User: The target is a DUF1902 domain-containing protein from Alcaligenaceae.

Target sequence: MYRVGLPFWKQVARAGLRVSFRVDVSYDKEAQVYLATSPDLKGFIVEAASMDELAREANEVVCMLMETKLHSSKAKAEPIYHHIGAAVASA

Starting nanobody, numbered sequentially along the chain: QVQLQESGGGLVQAGGSLRLSCAVSGIDSSSASMYWYRQAPGKQRELVAIIGKYHYKDYADSAKGRFTISRDNTKNTVYLQMDNLKPEDTAVYYCNAVYRGSNYWGQGTQVTVSS

In silico complex, binder last:
Amino acid sequence: MYRVGLPFWKQVARAGLRVSFRVDVSYDKEAQVYLATSPDLKGFIVEAASMDELAREANEVVCMLMETKLHSSKAKAEPIYHHIGAAVASA
Amino acid sequence: QVQLQESGGGLVQAGGSLRLSCAVSGIDSSSASMYWYRQAPGKQRELVAIIGKYHYKDYADSAKGRFTISRDNTKNTVYLQMDNLKPEDTAVYYCNAVYRGSNYWGQGTQVTVSS
């Protein structure tokens, strides 16, 4: 898949081809929420209490951003998730 | 139905402050992810700040340290406090709500920062 932010990515997406974007996921222990941001898609910020909710909210935010950036409600972009800063507990 | 109405924009000198308001009707603002966007002439609309359903807050790099997003549930209103304003902050500011698979936009409020 062609990555958001590469040359002509908007034209690729407007042509109906699927594009991808990286998503960095961390967990905020104080607020008890997952946070998702993207180095590729500016304006992508999602807060959710579970990963299932995160995935649903991410889809809504992606659709909104594609509509505002491309003037297209049908452009498809796929998140590629990375978990960052996650604590790995041995106990 | 769901309506968002921005207010509080205006003309201000560099270094000054403004507080934008987004009055929400038709839903509880705490049930939606609430965003502030801005669009300067000739530029694409860009994210400024988010306040999530669980009160997480985040900001674009251009806004960090200067802008503060908040929510007052008793008034069903989301605020953007903008401090230390710069001419490059000049834009139309939009409130946006993401709720149940749809997004809703206000009309925008003009912020003009003069040197």

Advisor: All structures and changes in binding discussed here are predictions, not measurements.

User: Does mutating the binder's tyrosine 54 to histidine, in CDR2, weaken or strengthen its grip?

Advisor: Neither, the predicted grip is essentially unchanged. Like tyrosine, histidine rests against the target's Val33, Glu47 and Ala49 and keeps a backbone hydrogen bond to Glu47. The hydrogen bond to target Glu53 disappears, apparently at little cost. The starting design remains the parent.

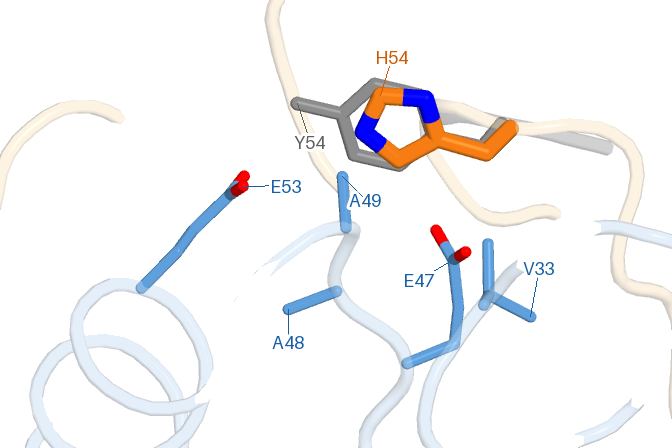
Tyrosine 54 to histidine near target Val33, Glu47, Ala49 and Glu53, with the old side chain gray, the new one orange and target residues blue. These views use one predicted model apiece and draw its polar contacts as dashes; the discussion ignores those that don't recur across predictions.

User: Does glycine 52 to tyrosine, also in CDR2, improve affinity?

Advisor: No, predicted affinity drops. Gly52 only grazes the target's Glu47, and with tyrosine there the binder has no reliable placement. The loop may lack room for a ring at this point. Glycine stays.

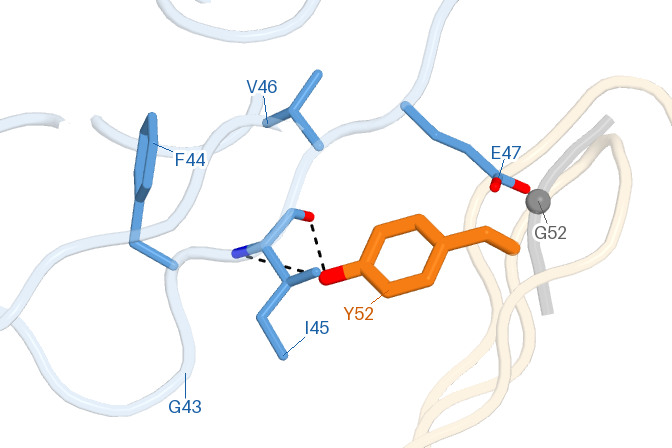
Glycine 52 to tyrosine beside target Ile45, Val46 and Glu47.

User: Would you expect glycine 52 to aspartate to loosen the hold?

Advisor: Yes, the modelled hold loosens, and the binding position is again uncertain. Aspartate would bring negative charge close to the target's Glu47. Since two such different replacements lose ground, the loop may simply need glycine's small size or backbone freedom. The parent is unchanged.

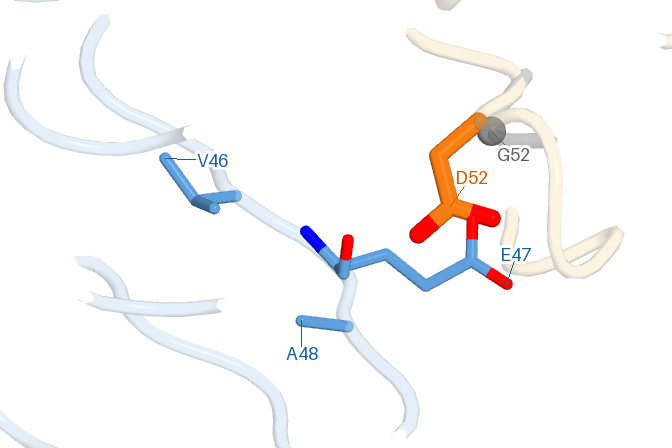
Glycine 52 to aspartate, laid onto the parent's pose, beside target Val46, Glu47 and Ala48.

User: Before I order tyrosine 56 to phenylalanine, does it hurt binding?

Advisor: No, it is predicted to be essentially neutral. This CDR2 ring still lies against the target's Leu35 and Glu47, keeps its backbone hydrogen bond to Glu47, and now touches Ile45. Binder Asn103 also gains a hydrogen bond to the backbone of target Glu60. The hydroxyl seems dispensable, but removing it brings no clear gain, so tyrosine stays.

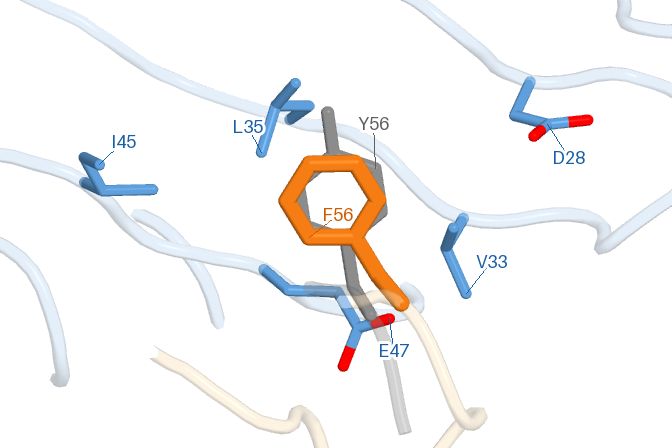
Tyrosine 56 to phenylalanine among target Leu35, Ile45 and Glu47.

User: True or false: relative to the parent, aspartate 58 to phenylalanine favors binding.

Advisor: False; computed binding is about the same. Either side chain at this CDR2 position leans on the target's Ile45, while binder Tyr35 loses its hydrogen bond to the Ile45 backbone. A ring might suit that hydrophobic neighbor, but there is no net benefit, and the mutation is not kept.

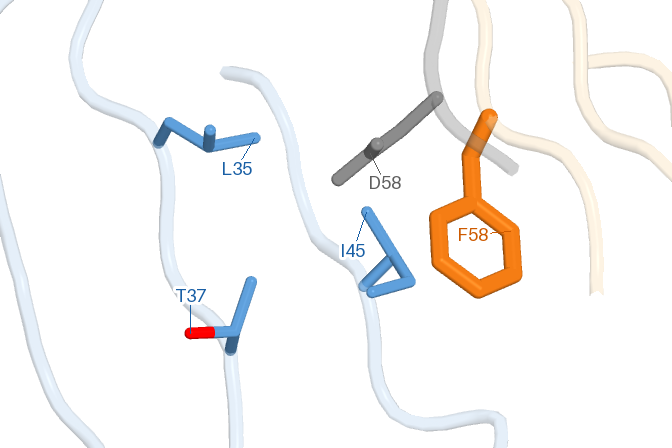
Aspartate 58 to phenylalanine near target Leu35, Thr37 and Ile45.

User: Does serine 33 to threonine, in CDR1, weaken or strengthen the grip?

Advisor: It strengthens the predicted grip. Serine's hydrogen bond to the target's Glu57 goes, and threonine merely brushes Ile45, so the local contacts do not explain the gain. The whole binder shifts, however. Its Tyr35 moves its hydrogen bond from the backbone of target Ile45 to that of Gly43, which it also rests against. Binder His55 meets target Ala31, and binder Tyr37 leaves target Met64. This new seating may be what helps, and the Thr33 design becomes the parent.

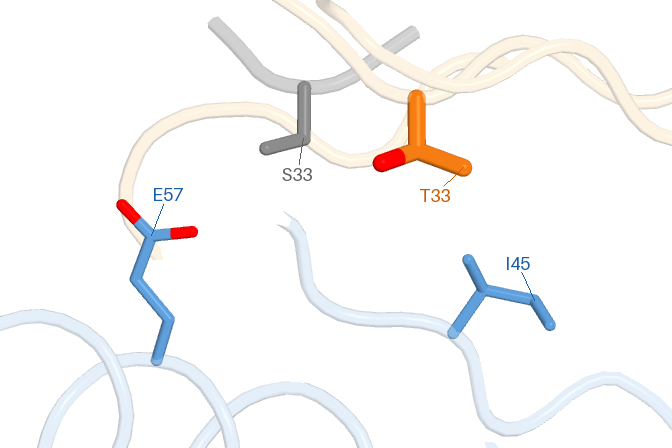
Serine 33 to threonine near target Ile45 and Glu57.

User: Does tyrosine 54 to glycine improve affinity?

Advisor: No, affinity is predicted to fall. In the parent, the ring covers the target's Val33 and Glu47 while the backbone hydrogen-bonds to Glu47. With glycine, no dependable binding position emerges. Histidine was tolerated earlier, which suggests that a ring's packing matters here. Tyr54 stays.

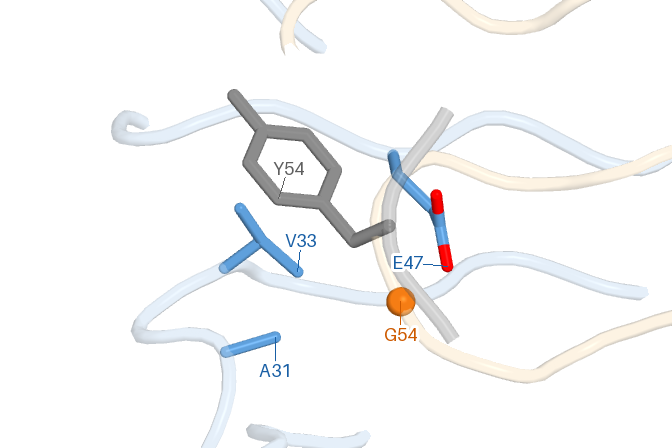
Tyrosine 54 to glycine near target Ala31, Val33 and Glu47.

User: Would you expect lysine 53 to leucine to loosen the hold?

Advisor: Yes, it loosens in the prediction. Lys53, in CDR2, forms a salt bridge with Glu57 on a target helix and a backbone hydrogen bond to target Glu47. Leucine cannot pair with an acid, which probably explains why the docking becomes uncertain. The parent keeps lysine.

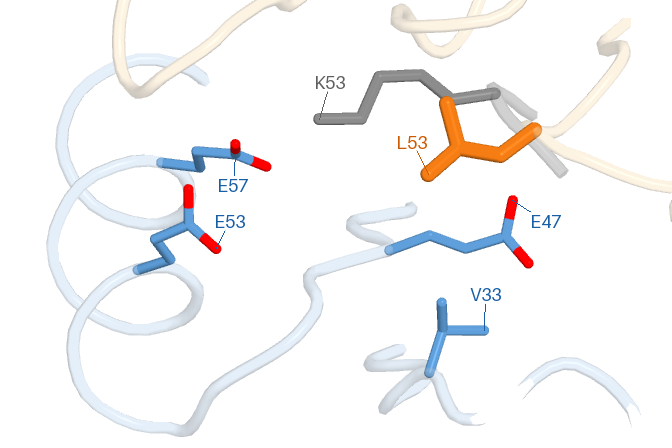
Lysine 53 to leucine near target Glu47, Glu53 and Glu57.

User: Before tyrosine 56 to arginine goes on the order sheet, does it hurt binding?

Advisor: Yes, predicted binding suffers. The parent's Tyr56 lies across the target's Leu35, Thr37, Ile45 and Glu47, and the arginine variant has no trustworthy placement. Nearby acids might seem to invite a positive charge, but a long, flexible chain probably replaces a compact ring poorly on this partly hydrophobic surface. The mutation is dropped.

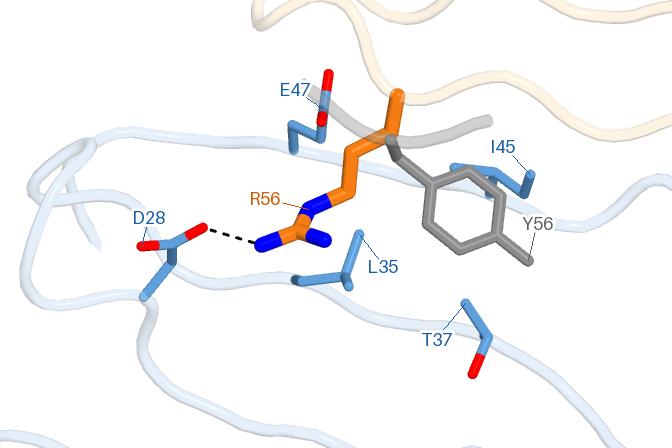
Tyrosine 56 to arginine among target Asp28, Leu35, Thr37, Ile45 and Glu47.

User: True or false: tyrosine 56 to aspartate favors binding over the parent.

Advisor: False; it is predicted to disfavor binding strongly, and the complex cannot be modelled with confidence. Aspartate likely gives up the ring's contact with target Leu35 and Ile45 while also putting negative charge beside Glu47. The parent stands.

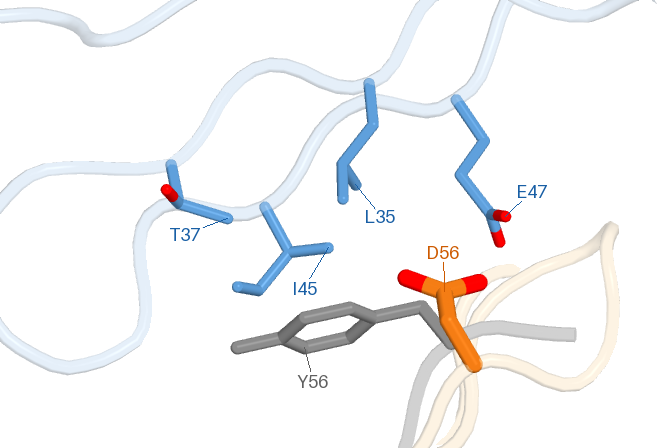
Tyrosine 56 to aspartate, laid onto the parent's pose, among target Leu35, Thr37, Ile45 and Glu47.

User: Does asparagine 103 to tryptophan, in CDR3, weaken or strengthen the grip?

Advisor: Neither, the computed grip hardly moves. Asparagine already touches Met64 on a target helix, and tryptophan keeps that contact while reaching Glu67. Extra bulk here seems tolerated but unrewarded, so Asn103 stays.

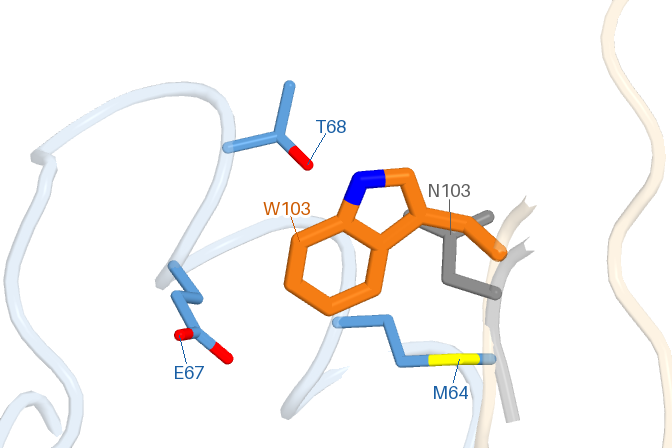
Asparagine 103 to tryptophan beside target Met64, Glu67 and Thr68.

User: Does lysine 53 to alanine improve affinity?

Advisor: No, predicted affinity drops sharply, with no convincing bound arrangement. Alanine cannot make lysine's salt bridge to the target's Glu57. Both a large and a small nonpolar replacement fare worse, pointing to the positive charge as important, with side-chain length perhaps contributing. Lys53 is retained.

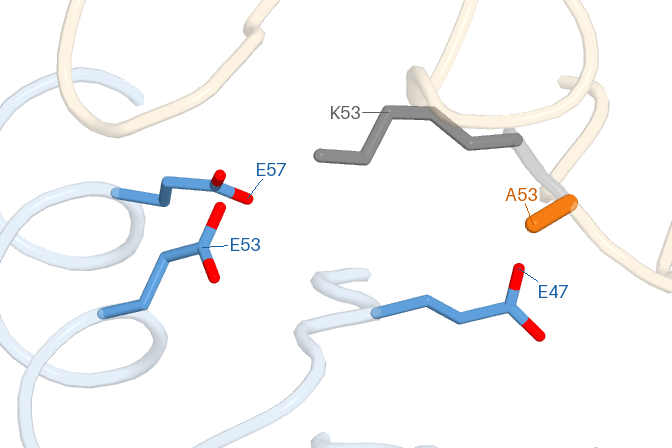
Lysine 53 to alanine near target Glu47, Glu53 and Glu57.

User: Would you expect tyrosine 56 to histidine to loosen the hold?

Advisor: No, it tightens the modelled hold. Histidine keeps the packing on target Leu35 and Glu47 and the backbone hydrogen bond to Glu47. It gives up Thr37 and Ile45, but now touches Asp28 and hydrogen-bonds through its side chain to both Asp28 and Glu47, which lie on target strands. Elsewhere, binder Tyr35 loses its contacts with target Gly43, and binder His55 leaves target Ala31.

Histidine plausibly suits this spot because it packs as a ring, like tyrosine and phenylalanine, while its nitrogens engage the acids. His56 joins Thr33 in the new parent.

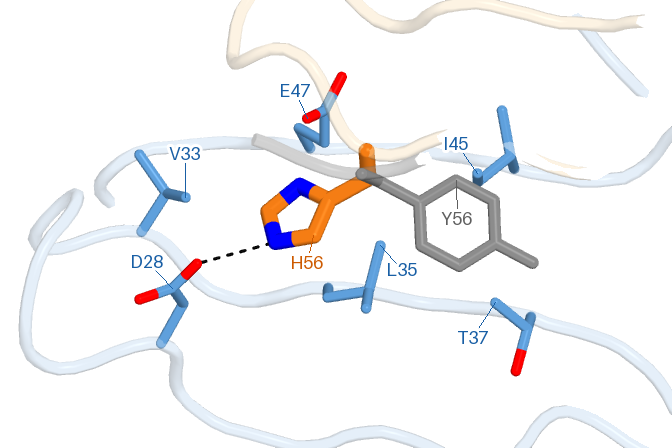
Tyrosine 56 to histidine among target Asp28, Leu35, Ile45 and Glu47.

User: Before I order tyrosine 54 to serine, does it hurt binding?

Advisor: Yes, binding is predicted to suffer badly. Tyr54 now covers the target's Ala31, Val33 and Glu47, whereas the serine variant has no well-defined position on the target. A hydroxyl alone appears to be no substitute for the ring, in keeping with the glycine and histidine results. Tyrosine stays.

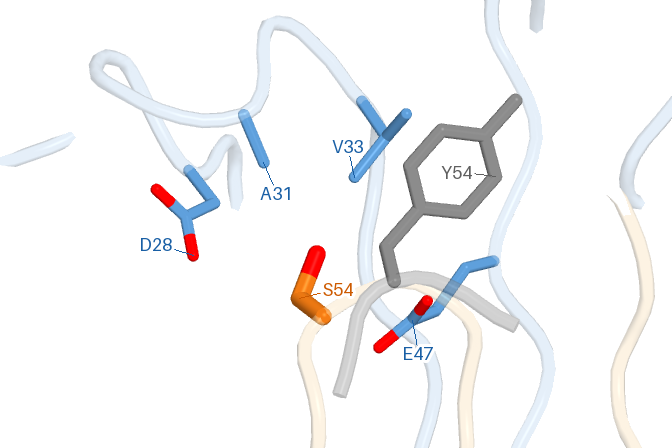
Tyrosine 54 to serine near target Ala31, Val33 and Glu47.

User: True or false: relative to the parent, threonine 33 to tyrosine favors binding.

Advisor: True, and the predicted gain is large. Threonine scarcely reaches the target's Ile45. Tyrosine nestles against Ile45, Val46 and the helix residue Val61, and hydrogen-bonds to Glu57 and the backbone of Glu47. Other binder residues gain too: Tyr35 meets target Leu65, Lys53 adds a hydrogen bond to the Glu47 backbone, and His55 forms one with target Asp28.

The ring seems to fill a hydrophobic space between strand and helix that serine and threonine are too short to occupy, with polar partners waiting for its hydroxyl. The parent now carries Tyr33 and His56.

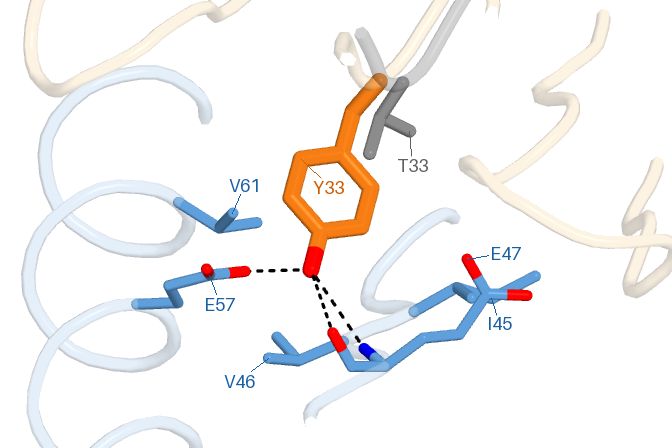
Threonine 33 to tyrosine among target Ile45, Val46, Glu47, Glu57 and Val61.

User: Does lysine 57 to threonine, in CDR2, weaken or strengthen the grip?

Advisor: Neither, the predicted grip is much the same. Both side chains only skim the target's Ile45, so this position appears peripheral. Binder Tyr33 loses its contact with Ile45 and binder His55 its hydrogen bond to target Asp28, without a clear penalty. The mutation is not carried forward.

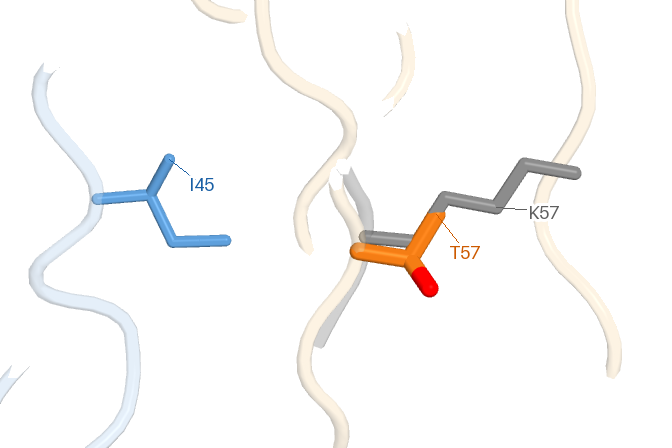
Lysine 57 to threonine beside target Ile45.

User: Which design comes out best, and what does this target want from a binder?

Advisor: The best design differs from the start by serine 33 to tyrosine, reached through threonine, and tyrosine 56 to histidine. Its predicted binding is far better, and its interface is modelled with confidence.

Final sequence: QVQLQESGGGLVQAGGSLRLSCAVSGIDSSSAYMYWYRQAPGKQRELVAIIGKYHHKDYADSAKGRFTISRDNTKNTVYLQMDNLKPEDTAVYYCNAVYRGSNYWGQGTQVTVSS

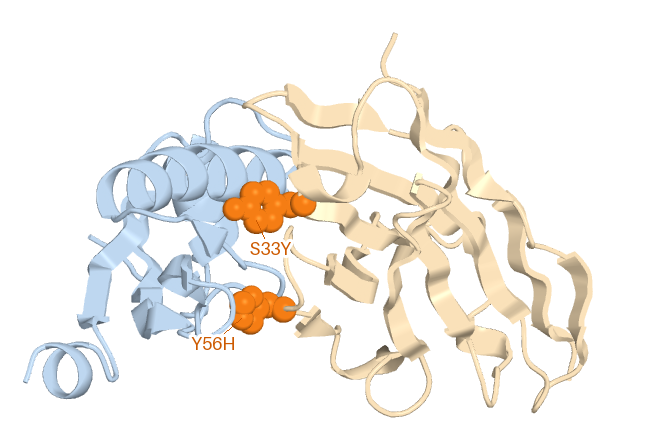
The whole final complex, with the target pale blue, the binder pale orange and the changed side chains, Tyr33 and His56, as orange spheres.

The predictions favor a binder that surrounds the target's Glu47 with CDR1 and CDR2, pairing rings on hydrophobic patches with hydrogen bonds to neighboring acids. At binder position 33 they favor tyrosine, reaching target Ile45, Val46, Val61 and Glu57. Position 53 does best with lysine, paired with target Glu57. Position 54 wants a ring over target Val33, either tyrosine or, in the starting design, histidine. Position 56 prefers histidine, resting on target Leu35 while bonding to Asp28 and Glu47.

CDR3 and framework residues add contacts along the target's Met64, Leu65 and Thr68, but the mutations tried at binder positions 57, 58 and 103 make little predicted difference. The predictions argue against replacing the binder's Gly52 with bulk or negative charge, making position 53 nonpolar, stripping the ring from 54, or putting arginine or aspartate at 56.